The target was a Clostridium protein of the late competence development ComFB family, or possibly one domain of it, and the binder was a 123-residue nanobody.

Target sequence: MSREFLNYSEVIVKNLLDKLLLSYSDICKCEKCKADMMALSLNYVKPRYVVSEKGQLYTKAQTEINHGEMVVITSSVLRAIEVVSANPRHD

Starting nanobody sequence: EVQLVESGGGLVQPGGSLRLSCAASGFTISSALMSWVRQAPGKGLEWIGTILRSGRIVYNPSLKSLVTISRDNSKNTLYLQMNSLRAEDTATYYCAALDLNLPLDIYNGLHYWGQGTTVTVSS

This is the structural model for those sequences.
Amino acid sequence: MSREFLNYSEVIVKNLLDKLLLSYSDICKCEKCKADMMALSLNYVKPRYVVSEKGQLYTKAQTEINHGEMVVITSSVLRAIEVVSANPRHD
Amino acid sequence: EVQLVESGGGLVQPGGSLRLSCAASGFTISSALMSWVRQAPGKGLEWIGTILRSGRIVYNPSLKSLVTISRDNSKNTLYLQMNSLRAEDTATYYCAALDLNLPLDIYNGLHYWGQGTTVTVSS
């Protein structure tokens, strides 16, 4: 039985970023820009490290985040999109 | 010196419509990300949507069909139009601003908040 540590906030932010980017049609969404958005967002989101077992991670991926925390997470992702899209660092 | 003042709340019947206003002073709303957030009695904050500096609006997908956000830059005022209101829309509605030059507060997420305006949908 293998156990892993992961930061569940990365899952939340990734899913939220992908959804929010659907509202944008005129910014760069390349993998480098998305990585910059992820990194910037996660520096302002509380880490949520969890221990997982293969298969059980996805069953527990819906661990409830309260609405106040979701406002913080959403704000962080929107800020990251605005900052990165203004000065893309893709070559 | 920054001030956000919400208005337009009140009692409304189910199925009704309401338009909320948020008058801003101390900064130019087109230079910030402006958001509407609500809090139902006994519940946490729920993000409604954000108007970006460009004027593009990003909504909470669960509320997208029920609300419209707009702003009037000449009046430095943000608006929230709500339609087809239901009892679960009873809440205090806040406008809030994000200054892109400031770090986020990990507990609140947005730098400036209004006092809120209360909307009650009668059942």

The site was largely helical, combining the nonpolar target residues L20, V71 and L78 with Y24, Y44, S75 and the charged D26, R79 and E82. Numbering ran sequentially along each chain, without an antibody scheme. All structures and binding effects described here were computed, not measured in a laboratory. Each mutant carried substitutions in the nanobody and was compared with its parent, the best design so far, called the baseline.

## Mutant 1

The predicted effect of T50A+L102N+G109F was to reduce target engagement. In the baseline, binder T50 rested against target L78, G109 grazed target V72 and S75, and L102 had no steady partner. Alanine may have lost packing, or phenylalanine may have crowded the space beside the helix, but the mutant could not be placed reliably enough to tell.

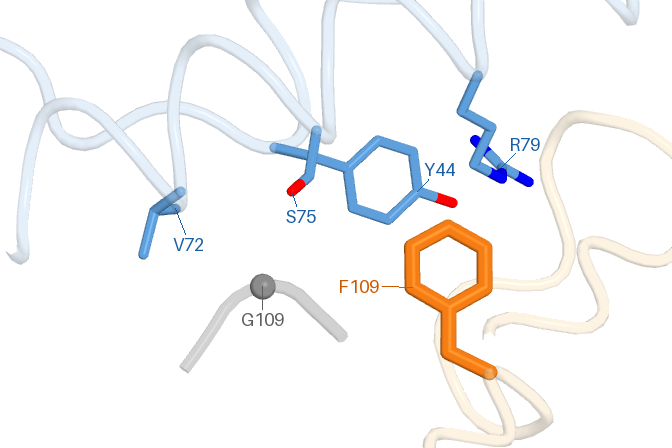
G109F overlaid on the baseline pose, with the old residue gray, the new side chain orange, and target Y44, V72, S75 and R79 blue. Throughout, dashed lines are the polar contacts of just the one model drawn; the description keeps to bonds found in a majority of the models.

## Mutant 2

Under L33Y+L52R+V58L, the modelled interface became much weaker. Binder L33, L52 and V58 had together covered target Y24, L78 and E82. All three replacements were larger and might have overfilled this patch, although no dependable binding geometry emerged to confirm it.

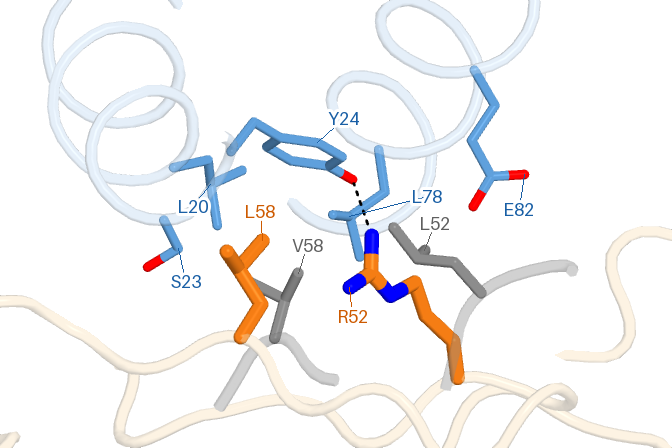
V58L and L52R beside target L20, S23, Y24, L78 and E82.

## Mutant 3

When P103E+I106R was set against the baseline, its predicted binding was inferior. In CDR3, I106 had lain against target Y44, while P103 made no steady contact. The mutant introduced two charges and removed a proline's restraint on the loop. Its placement was uncertain, and neither substitution could be blamed individually.

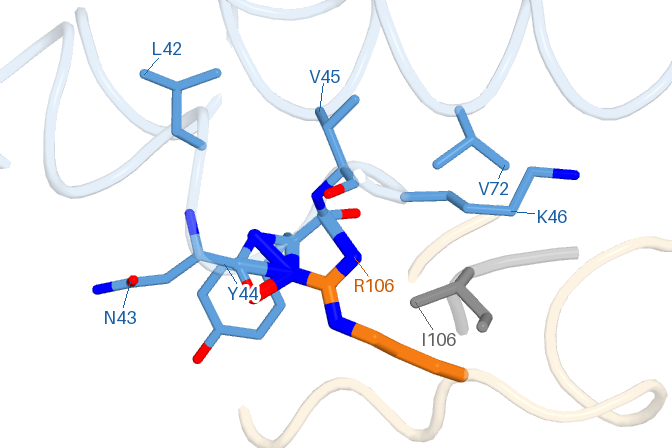
I106R with target L42, N43, Y44, V45, K46 and V72.

## Mutant 4

With T50M+N108Y, the nanobody was expected to bind less strongly. Methionine lengthened the CDR2 side chain facing target L78, and tyrosine added a ring where binder N108 had only brushed target V72. Without a reliable complex, the contacts offered no explanation for the loss.

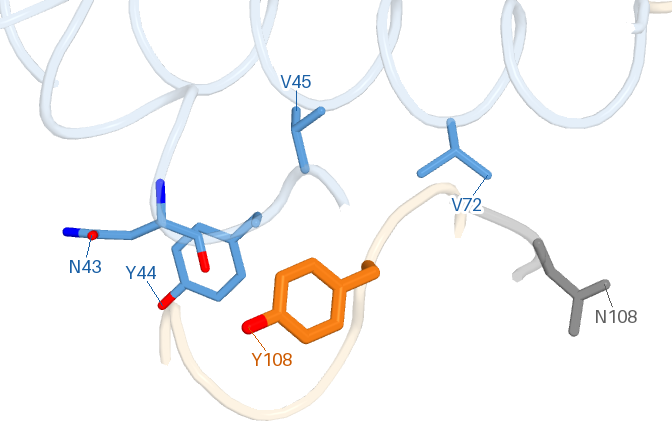
N108Y overlaid on the baseline pose, near target N43, Y44, V45 and V72.

## Mutant 5

The computed effect of V58Y+G109E+L110F was a large reduction in engagement. Binder V58 had contacted target Y24 and L78, while L110 and, marginally, G109 met target S75. The mutant had no well-defined orientation. Bulk at position 58 or an unpaired charge at 109 were possible causes, but the three substitutions were not separated.

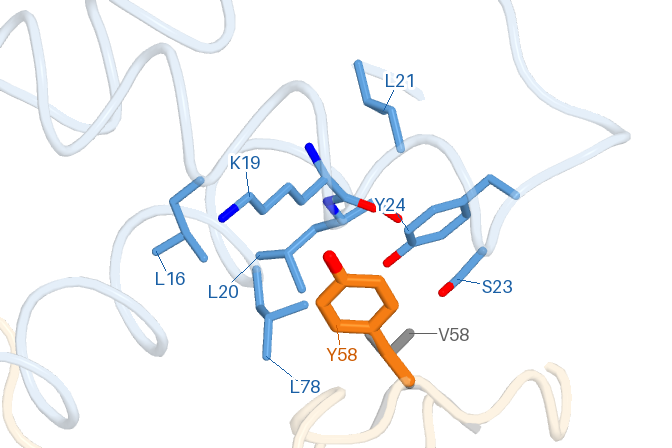
V58Y overlaid on the baseline pose, among target residues including L20, S23, Y24 and L78.

## Mutant 6

Under R53N+R56F, the predicted interface became much weaker. Binder R53 had formed a salt bridge with target E82. Binder R56 had formed another with target D26, while hydrogen bonding to the S23 backbone and lying against Y24. The new contacts were unresolved, but neither replacement was charged, suggesting a lost match to these acidic residues.

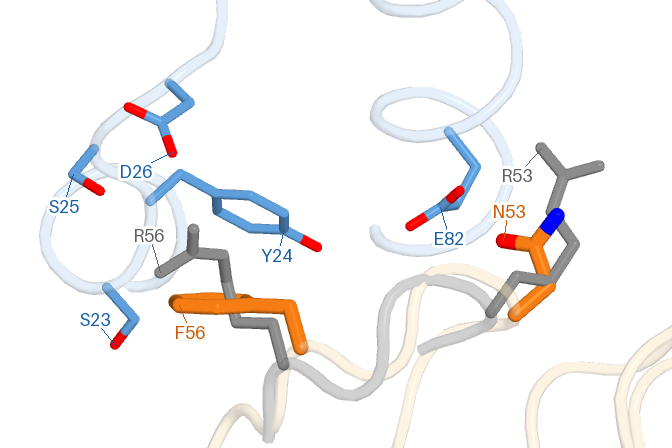
R56F and R53N with target S23, Y24, S25, D26 and E82.

## Mutant 7

Compared with the baseline, T50W+R56Y was inferior in modelled binding and could not be positioned with confidence. Tryptophan demanded far more room than threonine beside target L78, and tyrosine could not reproduce the salt bridge from binder R56 to target D26. Either change could have contributed.

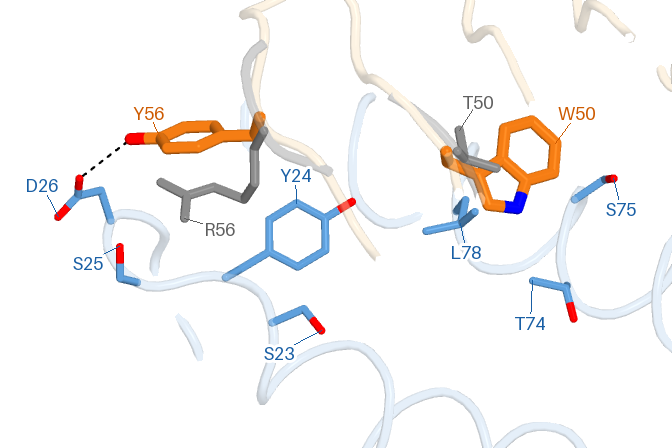
R56Y and T50W near target residues including Y24, D26, T74 and L78.

## Mutant 8

Carrying Y107R+G109E, the nanobody was predicted to bind less strongly. Both positions had been peripheral, with binder Y107 skimming target K46 and V72, and G109 skimming target V72 and S75. These light contacts did not explain the result, and no trustworthy complex was obtained. All three mutants replacing G109 had fared worse, so the loop may have depended on glycine's small size or flexibility.

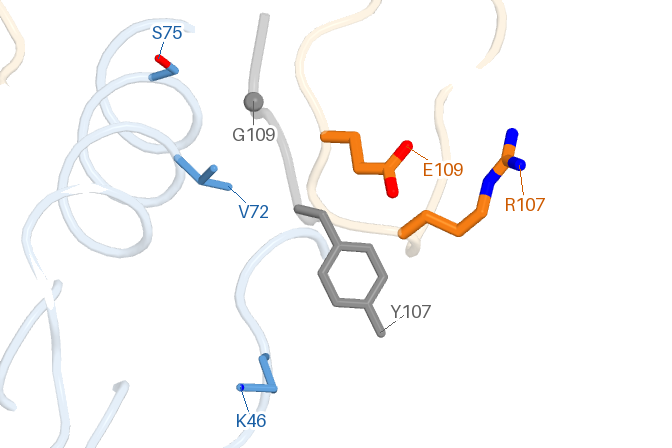
G109E and Y107R with target K46, V72 and S75.

## Mutant 9

The effect of L52Y+R53S was to lower computed engagement. Binder L52 had sat against target Y24 and E82, next to the salt bridge from R53 to that same glutamate. The mutant's arrangement remained uncertain, but serine lacked the reach and charge for this bridge, and tyrosine evidently did not compensate.

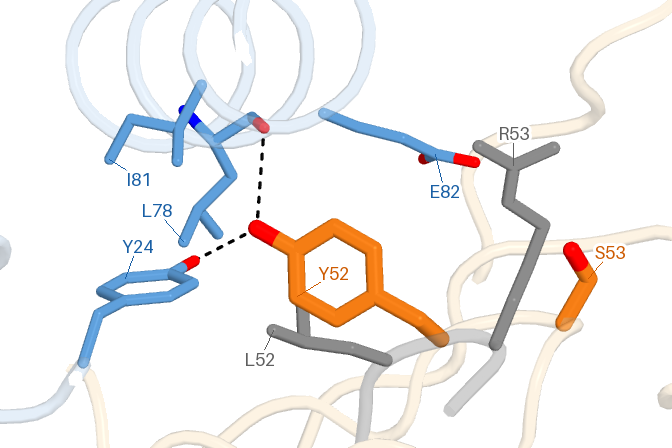
L52Y and R53S beside target Y24, L78, I81 and E82.

## Mutant 10

Under R56T+P103W+L104H, the modelled interface became weaker, with no reliable orientation. Threonine removed the charge paired with target D26, and tryptophan enlarged a position without steady contacts. Histidine put a polar ring where binder L104 had nestled among target Y44, S76 and R79. The loss could therefore have arisen in CDR2, CDR3 or both.

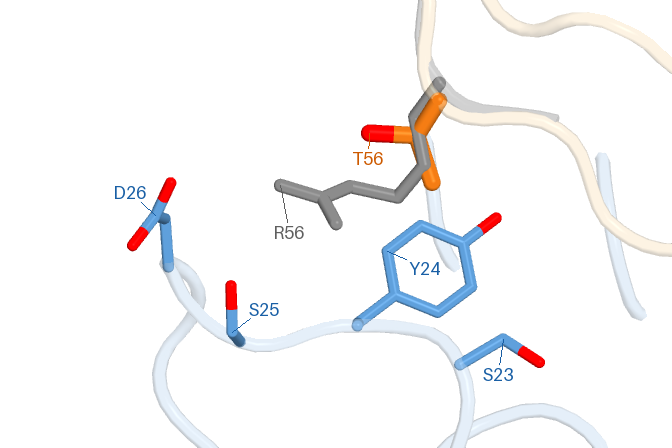
R56T with target S23, Y24, S25 and D26.

## Mutant 11

Set against the baseline, R53F+L100A showed inferior predicted binding. It removed the arginine paired with target E82 and shortened the leucine resting on target R79. Its own contacts were uncertain. Asparagine, serine and phenylalanine at binder position 53 had now each accompanied a loss, consistent with a useful salt bridge, although none was tested alone.

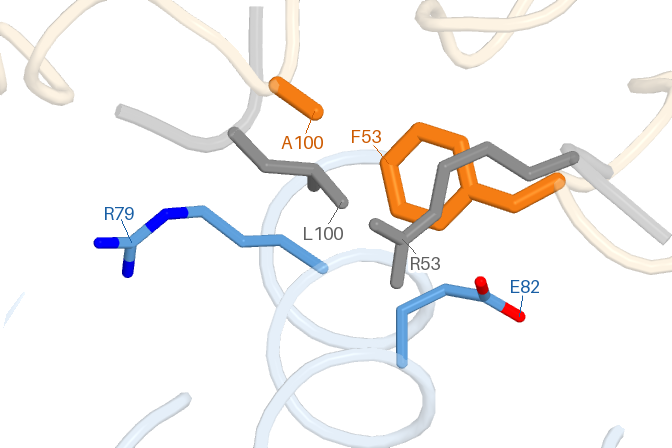
R53F and L100A overlaid on the baseline pose, with target R79 and E82.

## Mutant 12

With L33A+L52I+L100I, the nanobody was expected to bind less strongly. Binder L33 had contacted target L78 and E82, and alanine offered less surface for that packing. The isoleucines kept nonpolar character near target Y24, E82 and R79 but branched closer to the backbone. A poorer fit was plausible, though no dependable structure showed it.

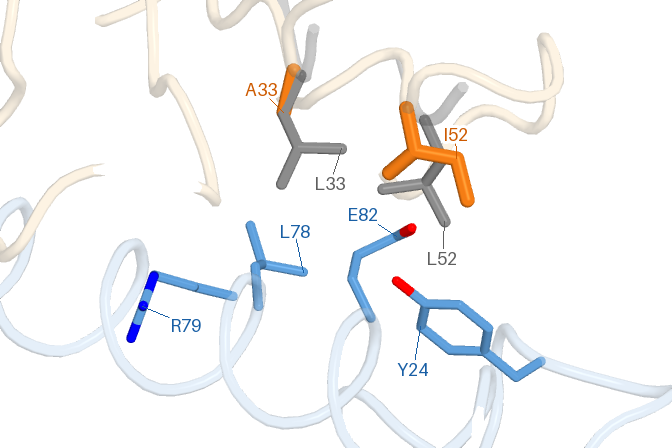
L52I and L33A with target Y24, L78, R79 and E82.

## Mutant 13

The predicted effect of I106R+L110F was a large improvement in engagement, and this mutant became the baseline. Binder L110 had met target S75, whereas F110 also reached V71. R106 only grazed target Y44 and V72, where isoleucine had packed against Y44. Elsewhere, binder V58 gained contact with target L20, and L52 lost contact with target E82.

The ring's wider coverage of the helix was a plausible source of the gain, but it was not isolated. Each substitution had earlier appeared in an unfavorable mutant, showing that the accompanying changes mattered.

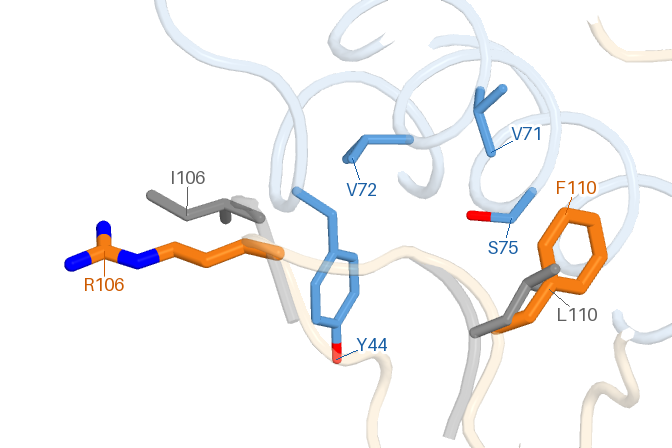
I106R and L110F with target Y44, V71, V72 and S75.

## Mutant 14

Under T50E+L100T, the computed interface became much weaker than that of the new baseline. Binder T50 had contacted target L78, and L100 had spanned target R79 and E82. The mutant could not be placed reliably. Burying a carboxylate against leucine would be costly, and threonine at position 100 may have been too short to preserve the packing.

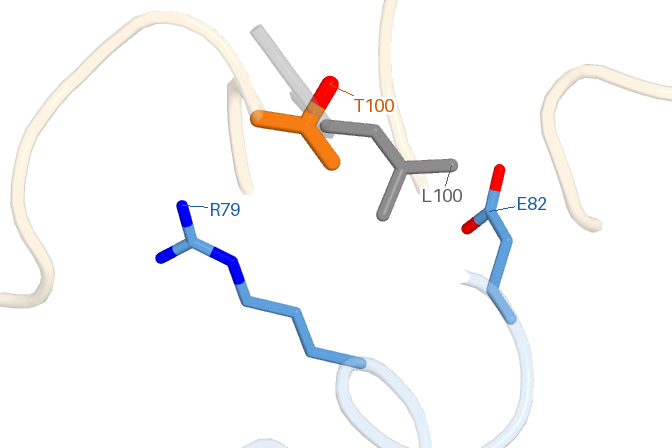
L100T beside target R79 and E82.

## Mutant 15

When L52T+P103E+H111N was compared with the baseline, its predicted binding was superior, and all three substitutions were carried forward. Binder position 52 exchanged contact with target Y24 for contact with E82. E103 formed a hydrogen bond to target Y44, where proline had lacked a steady partner, while position 111 remained without one.

Binder L98 also gained contact with target S75, and L102 made a backbone hydrogen bond to target R79. These changes suggested a better-seated CDR3, without identifying which substitution was responsible.

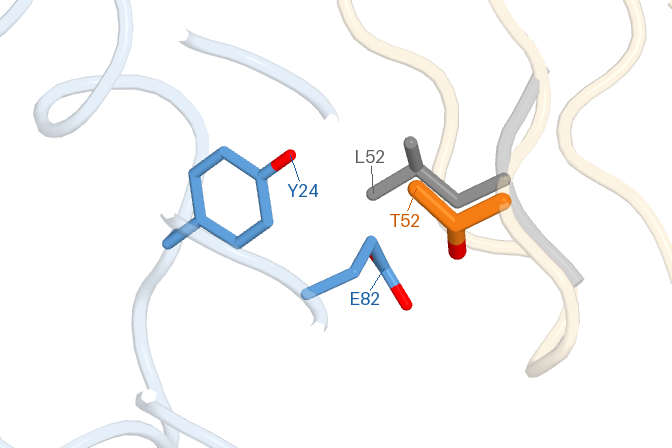
L52T with target Y24 and E82.

## Mutant 16

Carrying L104Q+F110L, the nanobody was predicted to bind much less strongly. Binder L104 had contacted target Y44, S75, S76 and R79, and F110 had covered target V71 and S75. Neither replacement held a steady contact, and the nanobody shifted. Binder L98 and L102 lost their interactions with target R79, and L100 lost target E82, although framework V37 gained target V71. One or both replaced side chains probably anchored CDR3.

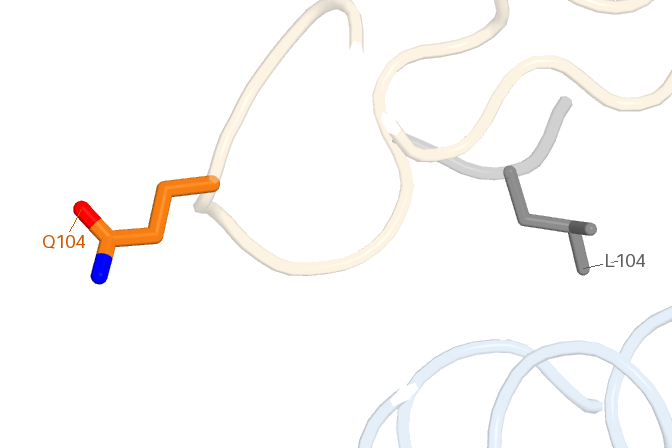
L104Q with the baseline binder overlaid on the mutant's pose, and no target residue near enough to draw.

## Mutant 17

T52H+Y107V+N108Y left modelled engagement comparable to the baseline, which was retained. Where binder T52 had simply rested against target E82, H52 packed against and hydrogen bonded to both Y24 and E82. Binder Y108 traded glancing contacts with target V71 and V72 for packing against Y44, while position 107 stayed marginal.

Other contacts appeared, including binder P61 with target K19, but the losses included the L102 backbone bond to target R79 and L104 packing against target S75. The gains and losses may have offset each other.

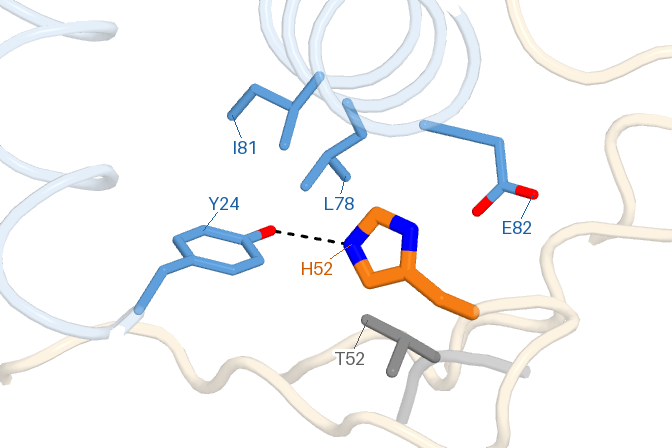
T52H beside target Y24, L78, I81 and E82.

## Final design and target preferences

The best design was mutant 15, carrying L52T+P103E+I106R+L110F+H111N relative to the start. Its predicted binding was far better than that of the starting nanobody, and its interface was modelled with confidence. It included P103E+I106R, a pair that had been unfavorable on the starting sequence.

Final nanobody sequence: EVQLVESGGGLVQPGGSLRLSCAASGFTISSALMSWVRQAPGKGLEWIGTITRSGRIVYNPSLKSLVTISRDNSKNTLYLQMNSLRAEDTATYYCAALDLNLELDRYNGFNYWGQGTTVTVSS

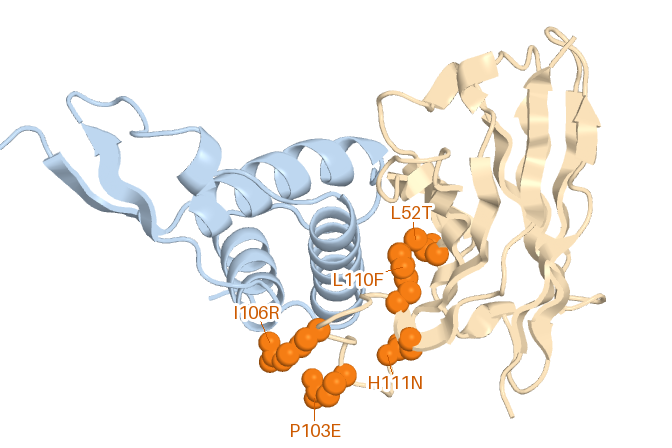
The whole final complex, with the target pale blue, the binder pale orange and side chains that differ from the start as orange spheres.

The predictions favored nonpolar coverage of the target helix running from V71 to E82. Binder L33, W47, T50 and V58 surrounded target L78, while L98, L100 and L104 lay against target R79, and F110 and W113 covered target V71. Leucine at binder position 104 together with phenylalanine at 110 had the clearest support as an anchor.

Around this core, the favored design kept a positive charge at binder position 53 for target E82, and hydrogen bonds from binder E103 to target Y44, R106 to the target N43 backbone, and the L102 backbone to target R79. Arginine was also preferred at binder position 56, although its final contact was packing against target Y24. Position 52 accommodated threonine or histidine.

The predictions disfavored combinations that removed either CDR2 arginine, enlarged binder V58, made L104 polar, or replaced L33, T50, L100 or G109. Because every mutant carried several substitutions, these preferences remained inferences about positions in context.